# Tuning a minibinder against a TIR domain-containing protein

The target was a TIR domain-containing protein from Alphaproteobacteria.

Target sequence: MDEQVYDIFITHAWRYHDDWTRLSDLLDATLKSSWRNFSVPWYDPGLDPNTEVGRQRVHLWLEQQIAPTCAVILLSSVFESKSARKWILLEVEMARKYGKRIIGLPAHGAEAMMPEAAELVDLRVGWDATQIVAALPAPEPAASPLR

Starting binder sequence: RAELERRAREALERGQLNYMVMVLLIREYFGPEAARRARARIDELWPEYGGTPEGRFELLMKVVGEL

A model of the two together, with the target as the first chain:
Amino acid sequence: MDEQVYDIFITHAWRYHDDWTRLSDLLDATLKSSWRNFSVPWYDPGLDPNTEVGRQRVHLWLEQQIAPTCAVILLSSVFESKSARKWILLEVEMARKYGKRIIGLPAHGAEAMMPEAAELVDLRVGWDATQIVAALPAPEPAASPLR
Amino acid sequence: RAELERRAREALERGQLNYMVMVLLIREYFGPEAARRARARIDELWPEYGGTPEGRFELLMKVVGEL
């Protein structure tokens, strides 16, 4: 039944992360076809944030992934990696540009988010399907963008 | 097509075959116009197929076969 669909971006650093996969699996089990994952964690060496062209490409790529979503989930575990932090800040910047709710999740097994990551989110939840779904904004009816 | 299938199966095995990955694979191998048409078809069939990784793989193969 296609009543409501949550379009969600999960923070990443262009690569596989245990918590990214763990959350994806949890949402698959909980929401089934009532959500769509807009995040692509593949590494692309052409996305070099230290060059002007690479930064422009990163911004465009993140915009395509984030702008259509209803919410962004920020993973504390990805933010805690210093090498990934600049990427996560770009993802947060894009989420704010488009007015997306930013939901924070601690590293799996941790009691709380890293304080610096906690300052970036609108609310914090635990690794519990009920808490996560309750934090999502009301989805629009399943009218998909055709871009 | 055979390369798209290989990459999709690799993504499936890694738990990475999600909505946006499906769209981007089609765009990479068939171009942006094909990806727009395919995305509309994926959205249409999502309630039936999209809730499991295996279902997403079957949907991707079905949509690519229609291209």

Nothing here was measured: every structure and every effect on binding is a computed prediction.

## Trial 1

Mutating the binder's valine 21 to methionine and arginine 39 to valine was predicted to stabilize the complex. In the second helix, Val21 had packed on target Val40 and Trp42; the longer, flexible methionine kept Val40 and exchanged Trp42 for Tyr43. In the third helix, Arg39 had only grazed target Phe38, whereas valine packed on target Pro145 and Leu146.

Binder Tyr19 and Val23 also gained contacts with that stretch of the target's tail, while binder Leu25 lost target Trp42. Added nonpolar packing may explain the gain, though neither mutation was tested alone. The variant became the parent sequence.

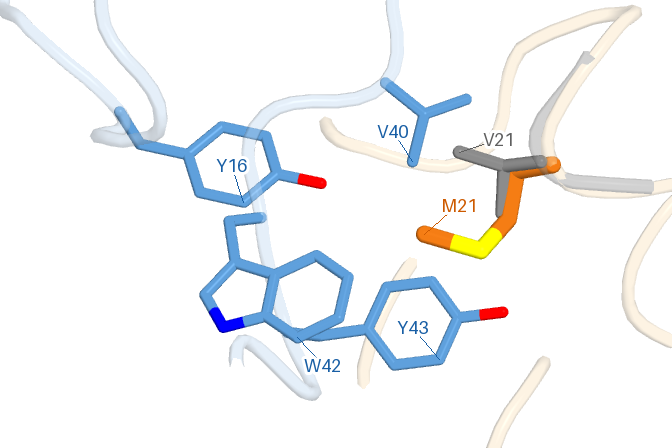
Valine 21 to methionine near target Tyr16, Val40, Trp42 and Tyr43, with the old side chain in gray, the new one in orange and target residues in blue. Each close-up shows one of several predicted models, with close polar atoms joined by dashes; the text counts only contacts that most of the models share.

## Trial 2

Tyrosine 19 to phenylalanine, methionine 20 to glycine, aspartate 43 to valine and leucine 67 to glutamine were together predicted to stabilize the complex. At the start of the second helix, Phe19 gave up tyrosine's hydrogen bond to target Arg36 but still packed on Arg36 and Phe38, and reached Leu146 in place of Pro145. Gly20 shed methionine's packing on target Phe38, Val40 and Pro145 while keeping the backbone hydrogen bond to Asn37.

In the third helix, Val43 traded a salt bridge with target Arg36 for packing on Leu146. The binder's last residue, 67, made no steady contact in either form. Some other contacts with the target's tail disappeared, but a nonpolar cluster around Leu146 may have compensated. All four mutations were carried forward.

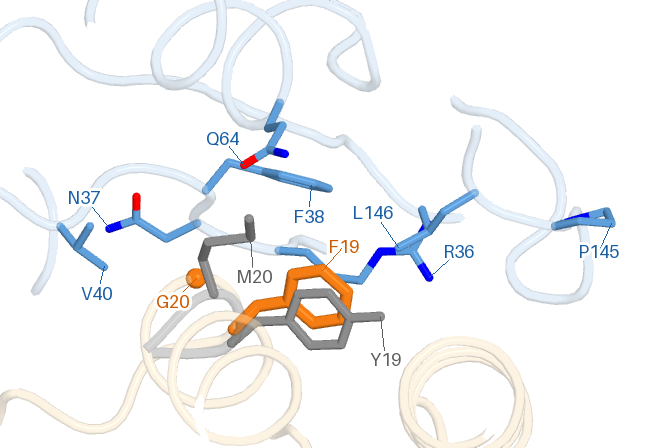
Tyrosine 19 to phenylalanine and methionine 20 to glycine, with target Arg36, Asn37, Phe38, Val40 and Leu146.

## Trial 3

Phenylalanine 19 to valine with leucine 24 to histidine was predicted to destabilize the complex severely. No reliable binding arrangement emerged. Valine probably could not span target Arg36, Phe38 and Leu146 as the ring had, and histidine added polarity where the second helix lightly touched target Val40 and Tyr43. The parent sequence was kept.

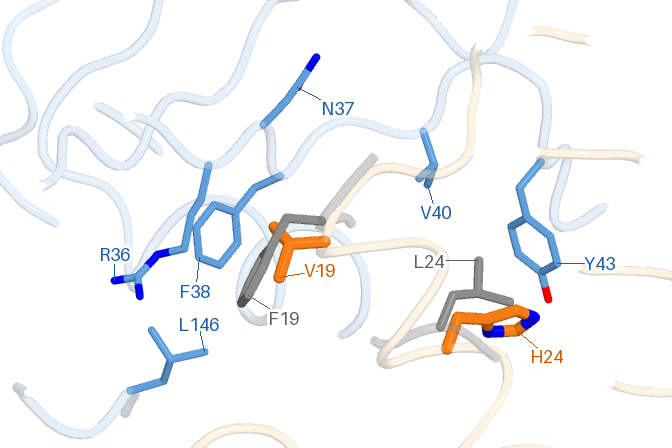
Phenylalanine 19 to valine and leucine 24 to histidine, laid onto the parent's pose near target Phe38, Val40 and Leu146.

## Trial 4

Changing phenylalanine 19 to tyrosine and arginine 56 to glutamine was predicted to destabilize the complex greatly. The binder's placement became uncertain. Arg56, in the fourth helix, had formed a salt bridge with target Asp28, which neutral glutamine cannot make. Tyrosine had been accommodated at 19 in earlier designs, so the lost charge was a plausible cause, though not an isolated one.

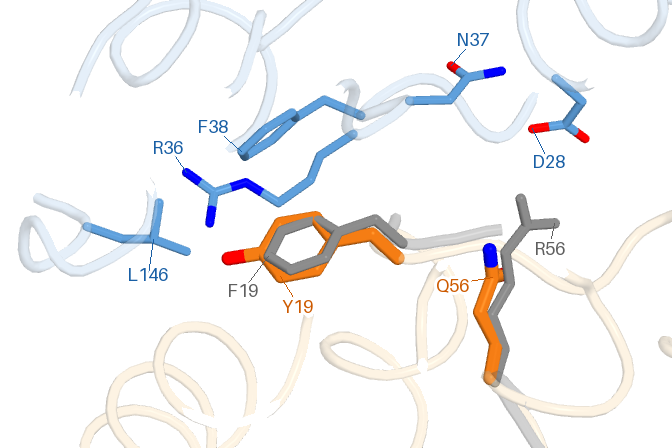
Phenylalanine 19 to tyrosine and arginine 56 to glutamine, overlaid on the parent's pose with target Asp28, Arg36 and Phe38.

## Trial 5

Glutamine 16 to leucine, phenylalanine 19 to glutamine, leucine 24 to isoleucine and glycine 50 to threonine were predicted to be strongly destabilizing as a set. The model could not dock this variant convincingly. Binder Gln16, in a loop, had only brushed target Tyr16, and Leu24 and Gly50 had similarly light contacts. Replacing the well-packed Phe19 with a polar amide was the likeliest culprit.

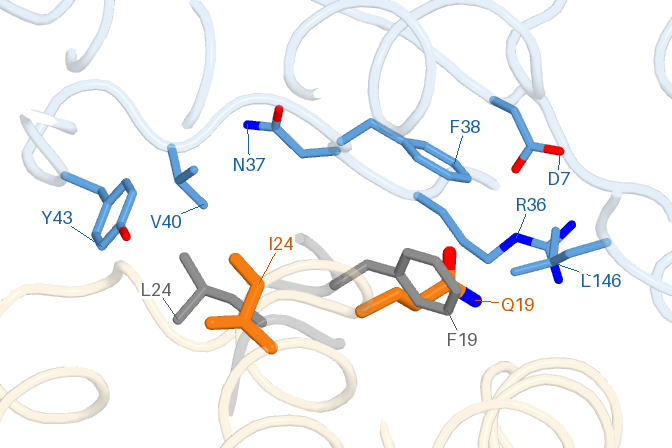
Phenylalanine 19 to glutamine and leucine 24 to isoleucine, placed on the parent's pose beside target Arg36, Phe38 and Val40.

## Trial 6

Combining phenylalanine 19 to tyrosine, glycine 20 to leucine, glycine 51 to glutamine and arginine 56 to tyrosine brought a large predicted destabilization. No dependable pose was found. The charge pairing with target Asp28 was again removed, and side chains appeared where glycines had lain against target Asn37 and near Lys32 and Ser33. The individual effects could not be separated.

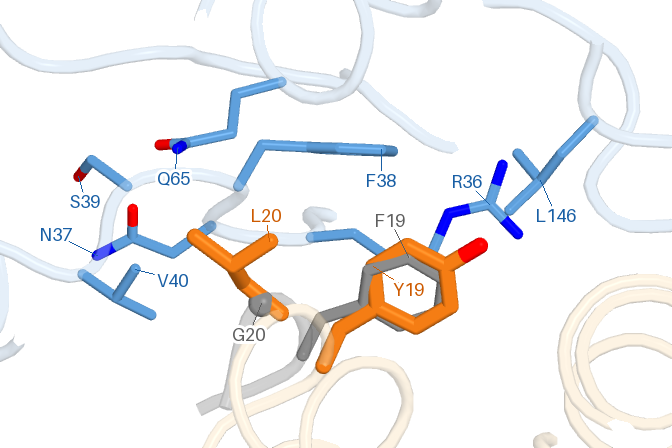
Phenylalanine 19 to tyrosine and glycine 20 to leucine, superimposed on the parent's pose near target Arg36, Asn37 and Phe38.

## Trial 7

On its own, valine 43 to aspartate was predicted to destabilize the complex sharply. Aspartate restored the original salt bridge to target Arg36 but gave up packing on Leu146, while the binder's own Arg36 gained contact with target Arg147.

This reversal suggested that Val43 had contributed to the gain in trial 2. A charged group must shed water to enter an interface, and a salt bridge may not repay that cost beside a nonpolar patch. Valine stayed.

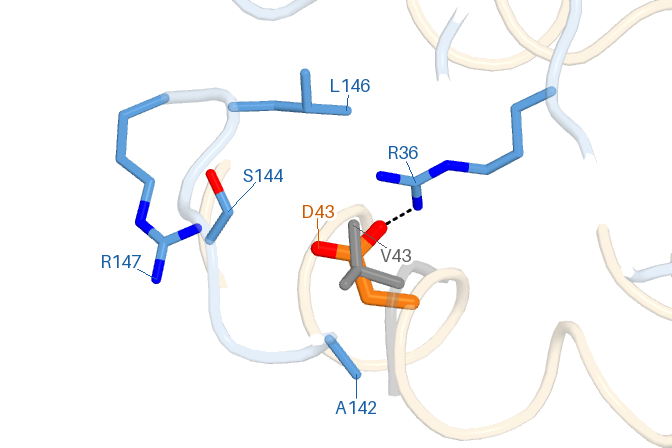
Valine 43 to aspartate, with target Arg36, Ala142, Ser144, Leu146 and Arg147.

## Trial 8

Phenylalanine 19 to leucine, arginine 27 to tyrosine, proline 47 to aspartate and glycine 50 to alanine were jointly predicted to destabilize the complex heavily. The variant had no trustworthy pose. Pro47, in the third helix, had packed on target Glu3 and Ala142 and made a backbone hydrogen bond to Ser33. Aspartate there might have been repelled by Glu3, but the ring at 19 and the light contact of Arg27 with target Gln64 were also at stake.

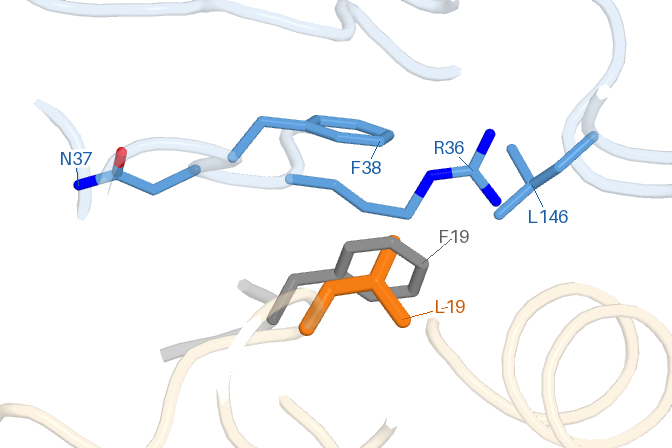
Phenylalanine 19 to leucine, laid onto the parent's pose with target Arg36, Asn37, Phe38 and Leu146.

## Trial 9

Leucine 24 to phenylalanine was predicted to leave the stability of the complex essentially unchanged. Leucine had skimmed target Val40 and Tyr43, whereas the ring packed on Trp42. Binder Asn18 also gained packing on target Trp20 and a hydrogen bond to the Asn37 backbone. The site evidently had room for a larger hydrophobic residue, but the new contacts brought no clear benefit, and leucine was retained.

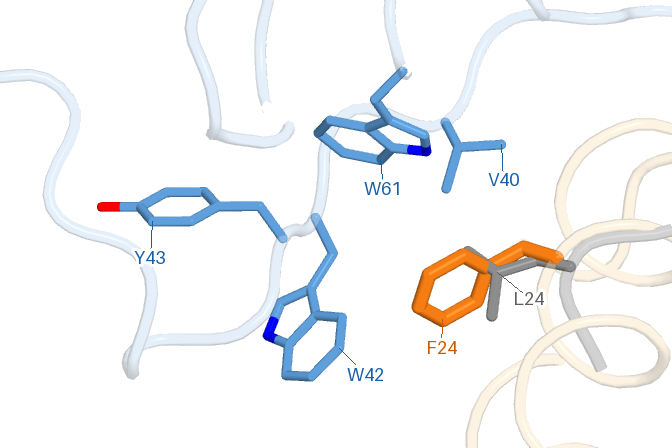
Leucine 24 to phenylalanine among target Val40, Trp42, Tyr43 and Trp61.

## Trial 10

Pairing phenylalanine 19 to leucine with proline 47 to threonine was predicted to be highly destabilizing. The binder's position could not be established. Threonine lacks the rigid ring that had rested on target Glu3 and Ala142, and leucine offers less flat surface to target Arg36 and Phe38. Either loss could have mattered.

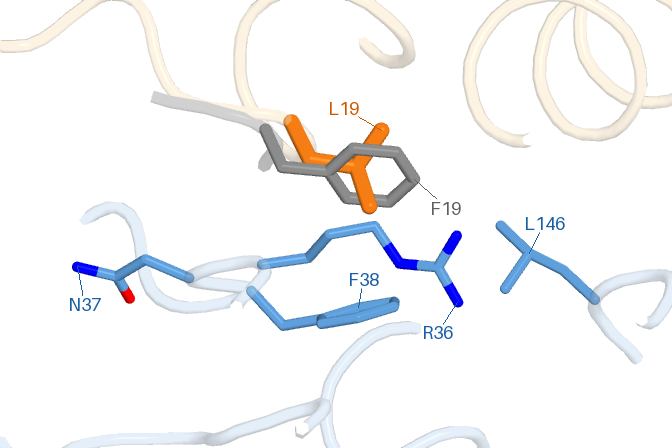
Phenylalanine 19 to leucine, overlaid on the parent's pose beside target Arg36, Phe38 and Leu146.

## Trial 11

With glycine 20 to glutamine and glycine 51 to serine, the complex was predicted to be much less stable. The binder adopted a different pose, in which Gln20 hydrogen-bonded to target Tyr16 and Asn37 and packed on Trp20 and Asn37. Ser51, in a loop, merely brushed target Ser33. The new contacts apparently did not make up for leaving the arrangement that paired Gly20 with Asn37 through their backbones.

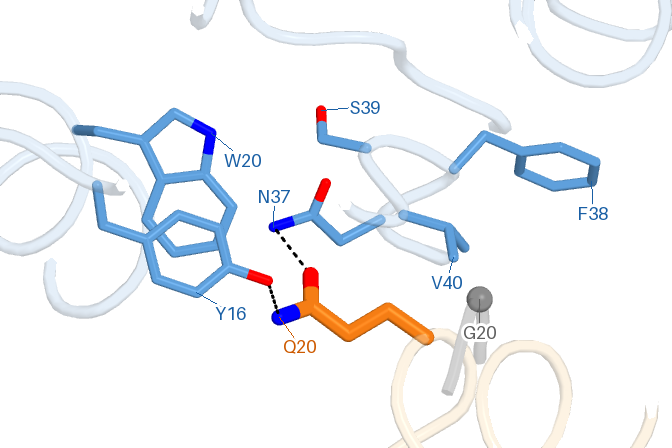
Glycine 20 to glutamine, with target Tyr16, Trp20, Asn37 and Phe38.

## Trial 12

Asparagine 18 to histidine, phenylalanine 19 to leucine, leucine 24 to phenylalanine and glutamate 28 to tyrosine were predicted to destabilize the complex markedly. No credible pose resulted. Asn18, just before the second helix, had packed on target Asn37 and hydrogen-bonded to the Ser39 backbone, a geometry histidine might not reproduce. Since Phe24 had been tolerated alone and binder Glu28 had no steady contact, positions 18 and 19 were the likelier causes.

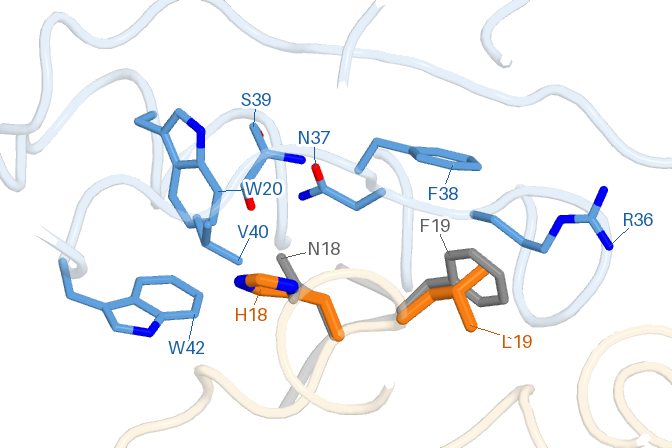
Asparagine 18 to histidine and phenylalanine 19 to leucine, placed on the parent's pose near target Asn37, Phe38 and Ser39.

## Trial 13

A large destabilization was predicted for glycine 20 to asparagine, arginine 27 to leucine, valine 39 to alanine and glycine 50 to alanine. This variant also lacked a reliable placement. Asparagine may have disturbed the backbone pairing with target Asn37. The other residues had only touched target Gln64, Leu146 and the Lys32–Ser33 loop, respectively, and no single mutation could be blamed.

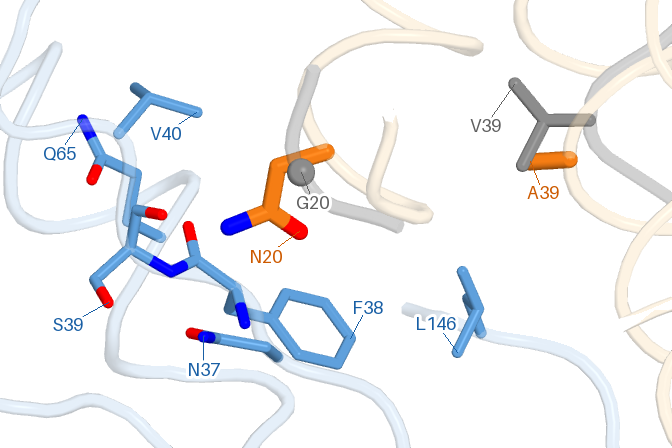
Glycine 20 to asparagine and valine 39 to alanine, superimposed on the parent's pose with target Asn37, Phe38 and Leu146.

## Trial 14

Glutamate 10 to arginine was predicted to stabilize the complex. Neither residue at this position in the first helix made steady contact with the target, so contacts did not explain the result. The charge reversal might have suited the target's net negative charge or the binder's own fold. The variant became the parent sequence.

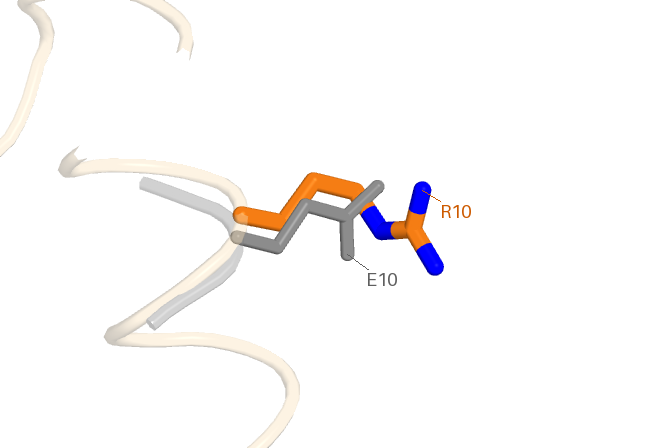
Glutamate 10 to arginine, with no target residue near enough to be drawn.

## Trial 15

Mutating glycine 51 to tryptophan was predicted to destabilize the complex substantially. Tryptophan packed on target Lys32 and Ser33, which glycine had only grazed, but the binder shifted. Its Leu24 and Val39 gained packing on target Trp61 and Leu146, respectively, while Pro47 lost target Glu3. The loop may have needed glycine's small size or backbone freedom.

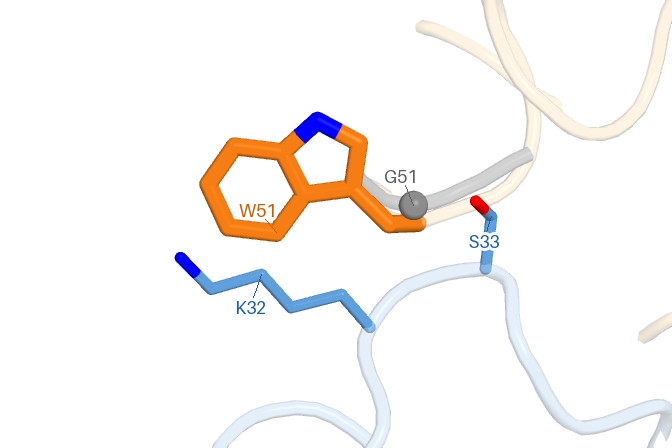
Glycine 51 to tryptophan beside target Lys32 and Ser33.

## Trial 16

Phenylalanine 19 to tyrosine, valine 43 to leucine, tryptophan 46 to tyrosine and arginine 56 to lysine together gave a severe predicted destabilization. Although each swap was conservative, no convincing pose remained. Trp46, in the third helix, had hydrogen-bonded to the backbones of target Ser33 and Trp35 and packed on Ser33 and Arg36. Tyrosine might not match that fit, and lysine keeps arginine's charge toward target Asp28 but not its shape. The cause stayed unresolved.

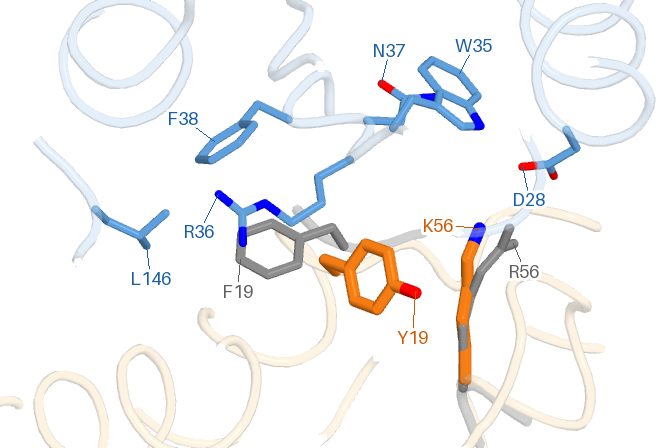
Phenylalanine 19 to tyrosine and arginine 56 to lysine, laid onto the parent's pose with target Asp28, Trp35, Arg36 and Phe38.

## Trial 17

Phenylalanine 19 to leucine, by itself, was predicted to destabilize the complex greatly. Leucine still packed on target Arg36 and Phe38 but did not reach Leu146. Binder Pro47 lost its backbone hydrogen bond to target Ser33, while Leu24 gained target Trp61. Hydrophobicity alone therefore seemed insufficient at 19, and this mutation may have contributed to the results of trials 8, 10 and 12.

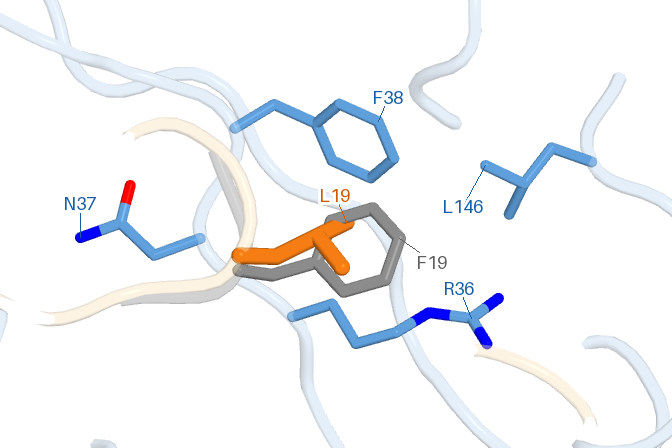
Phenylalanine 19 to leucine, with target Arg36, Asn37, Phe38 and Leu146.

## Trial 18

Arginine 27 to isoleucine was predicted to be strongly destabilizing. Arginine, in the second helix, had made only glancing contact with target Gln64, and isoleucine made no steady contact. Binder Leu24 gained target Trp61, but Phe19 and Val43 both lost target Leu146, and Pro47 lost target Glu3. The damage thus appeared indirect, though the contacts did not reveal how it spread. The parent sequence was kept.

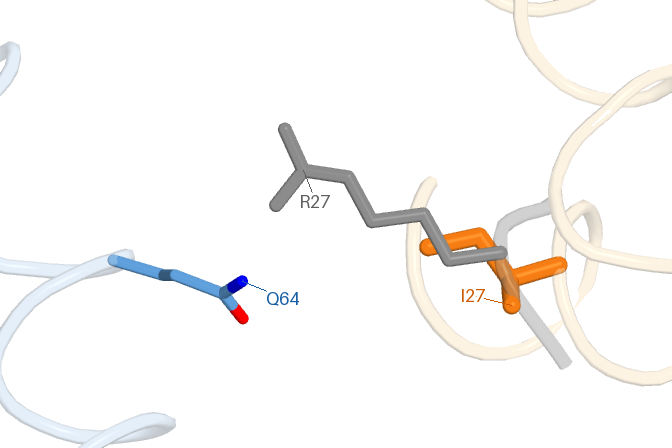
Arginine 27 to isoleucine near target Gln64.

## The final design

The best design came from trial 14 and was predicted to form a far more stable complex than the starting binder, with a confidently modelled interface. It carried Arg10, Phe19, Gly20, Met21, Val39, Val43 and Gln67.

Final binder sequence: RAELERRARRALERGQLNFGMMVLLIREYFGPEAARRAVARIVELWPEYGGTPEGRFELLMKVVGEQ

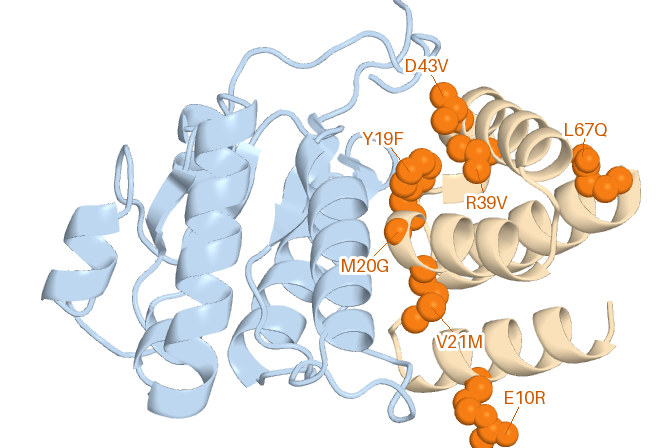
The whole final complex, with the target in pale blue, the binder in pale orange and side chains differing from the start as orange spheres.

## What the predictions favor

The predictions favored a binder lying along target Arg36 to Val40, with phenylalanine at 19 packing on Arg36, Phe38 and Leu146 and valine at 43 also covering Leu146. Binder Asn18 and Gly20 hydrogen-bonded to the target backbone at Asn37, with Asn18 also reaching Ser39, while hydrophobic Met21 and Leu24 packed on target Val40. Position 24 also accepted phenylalanine.

Binder Trp46 and Pro47 held the region around target Ser33, and Arg56 supplied a positive charge for target Asp28. These appeared worth keeping, although they were only ever mutated in combinations. Away from the interface, arginine was favored over glutamate at 10.

The clearest things to avoid were leucine at 19, aspartate at 43, tryptophan at 51 and isoleucine at 27. Every variant that replaced Gly20 or Gly50 also fared much worse, though always alongside other mutations.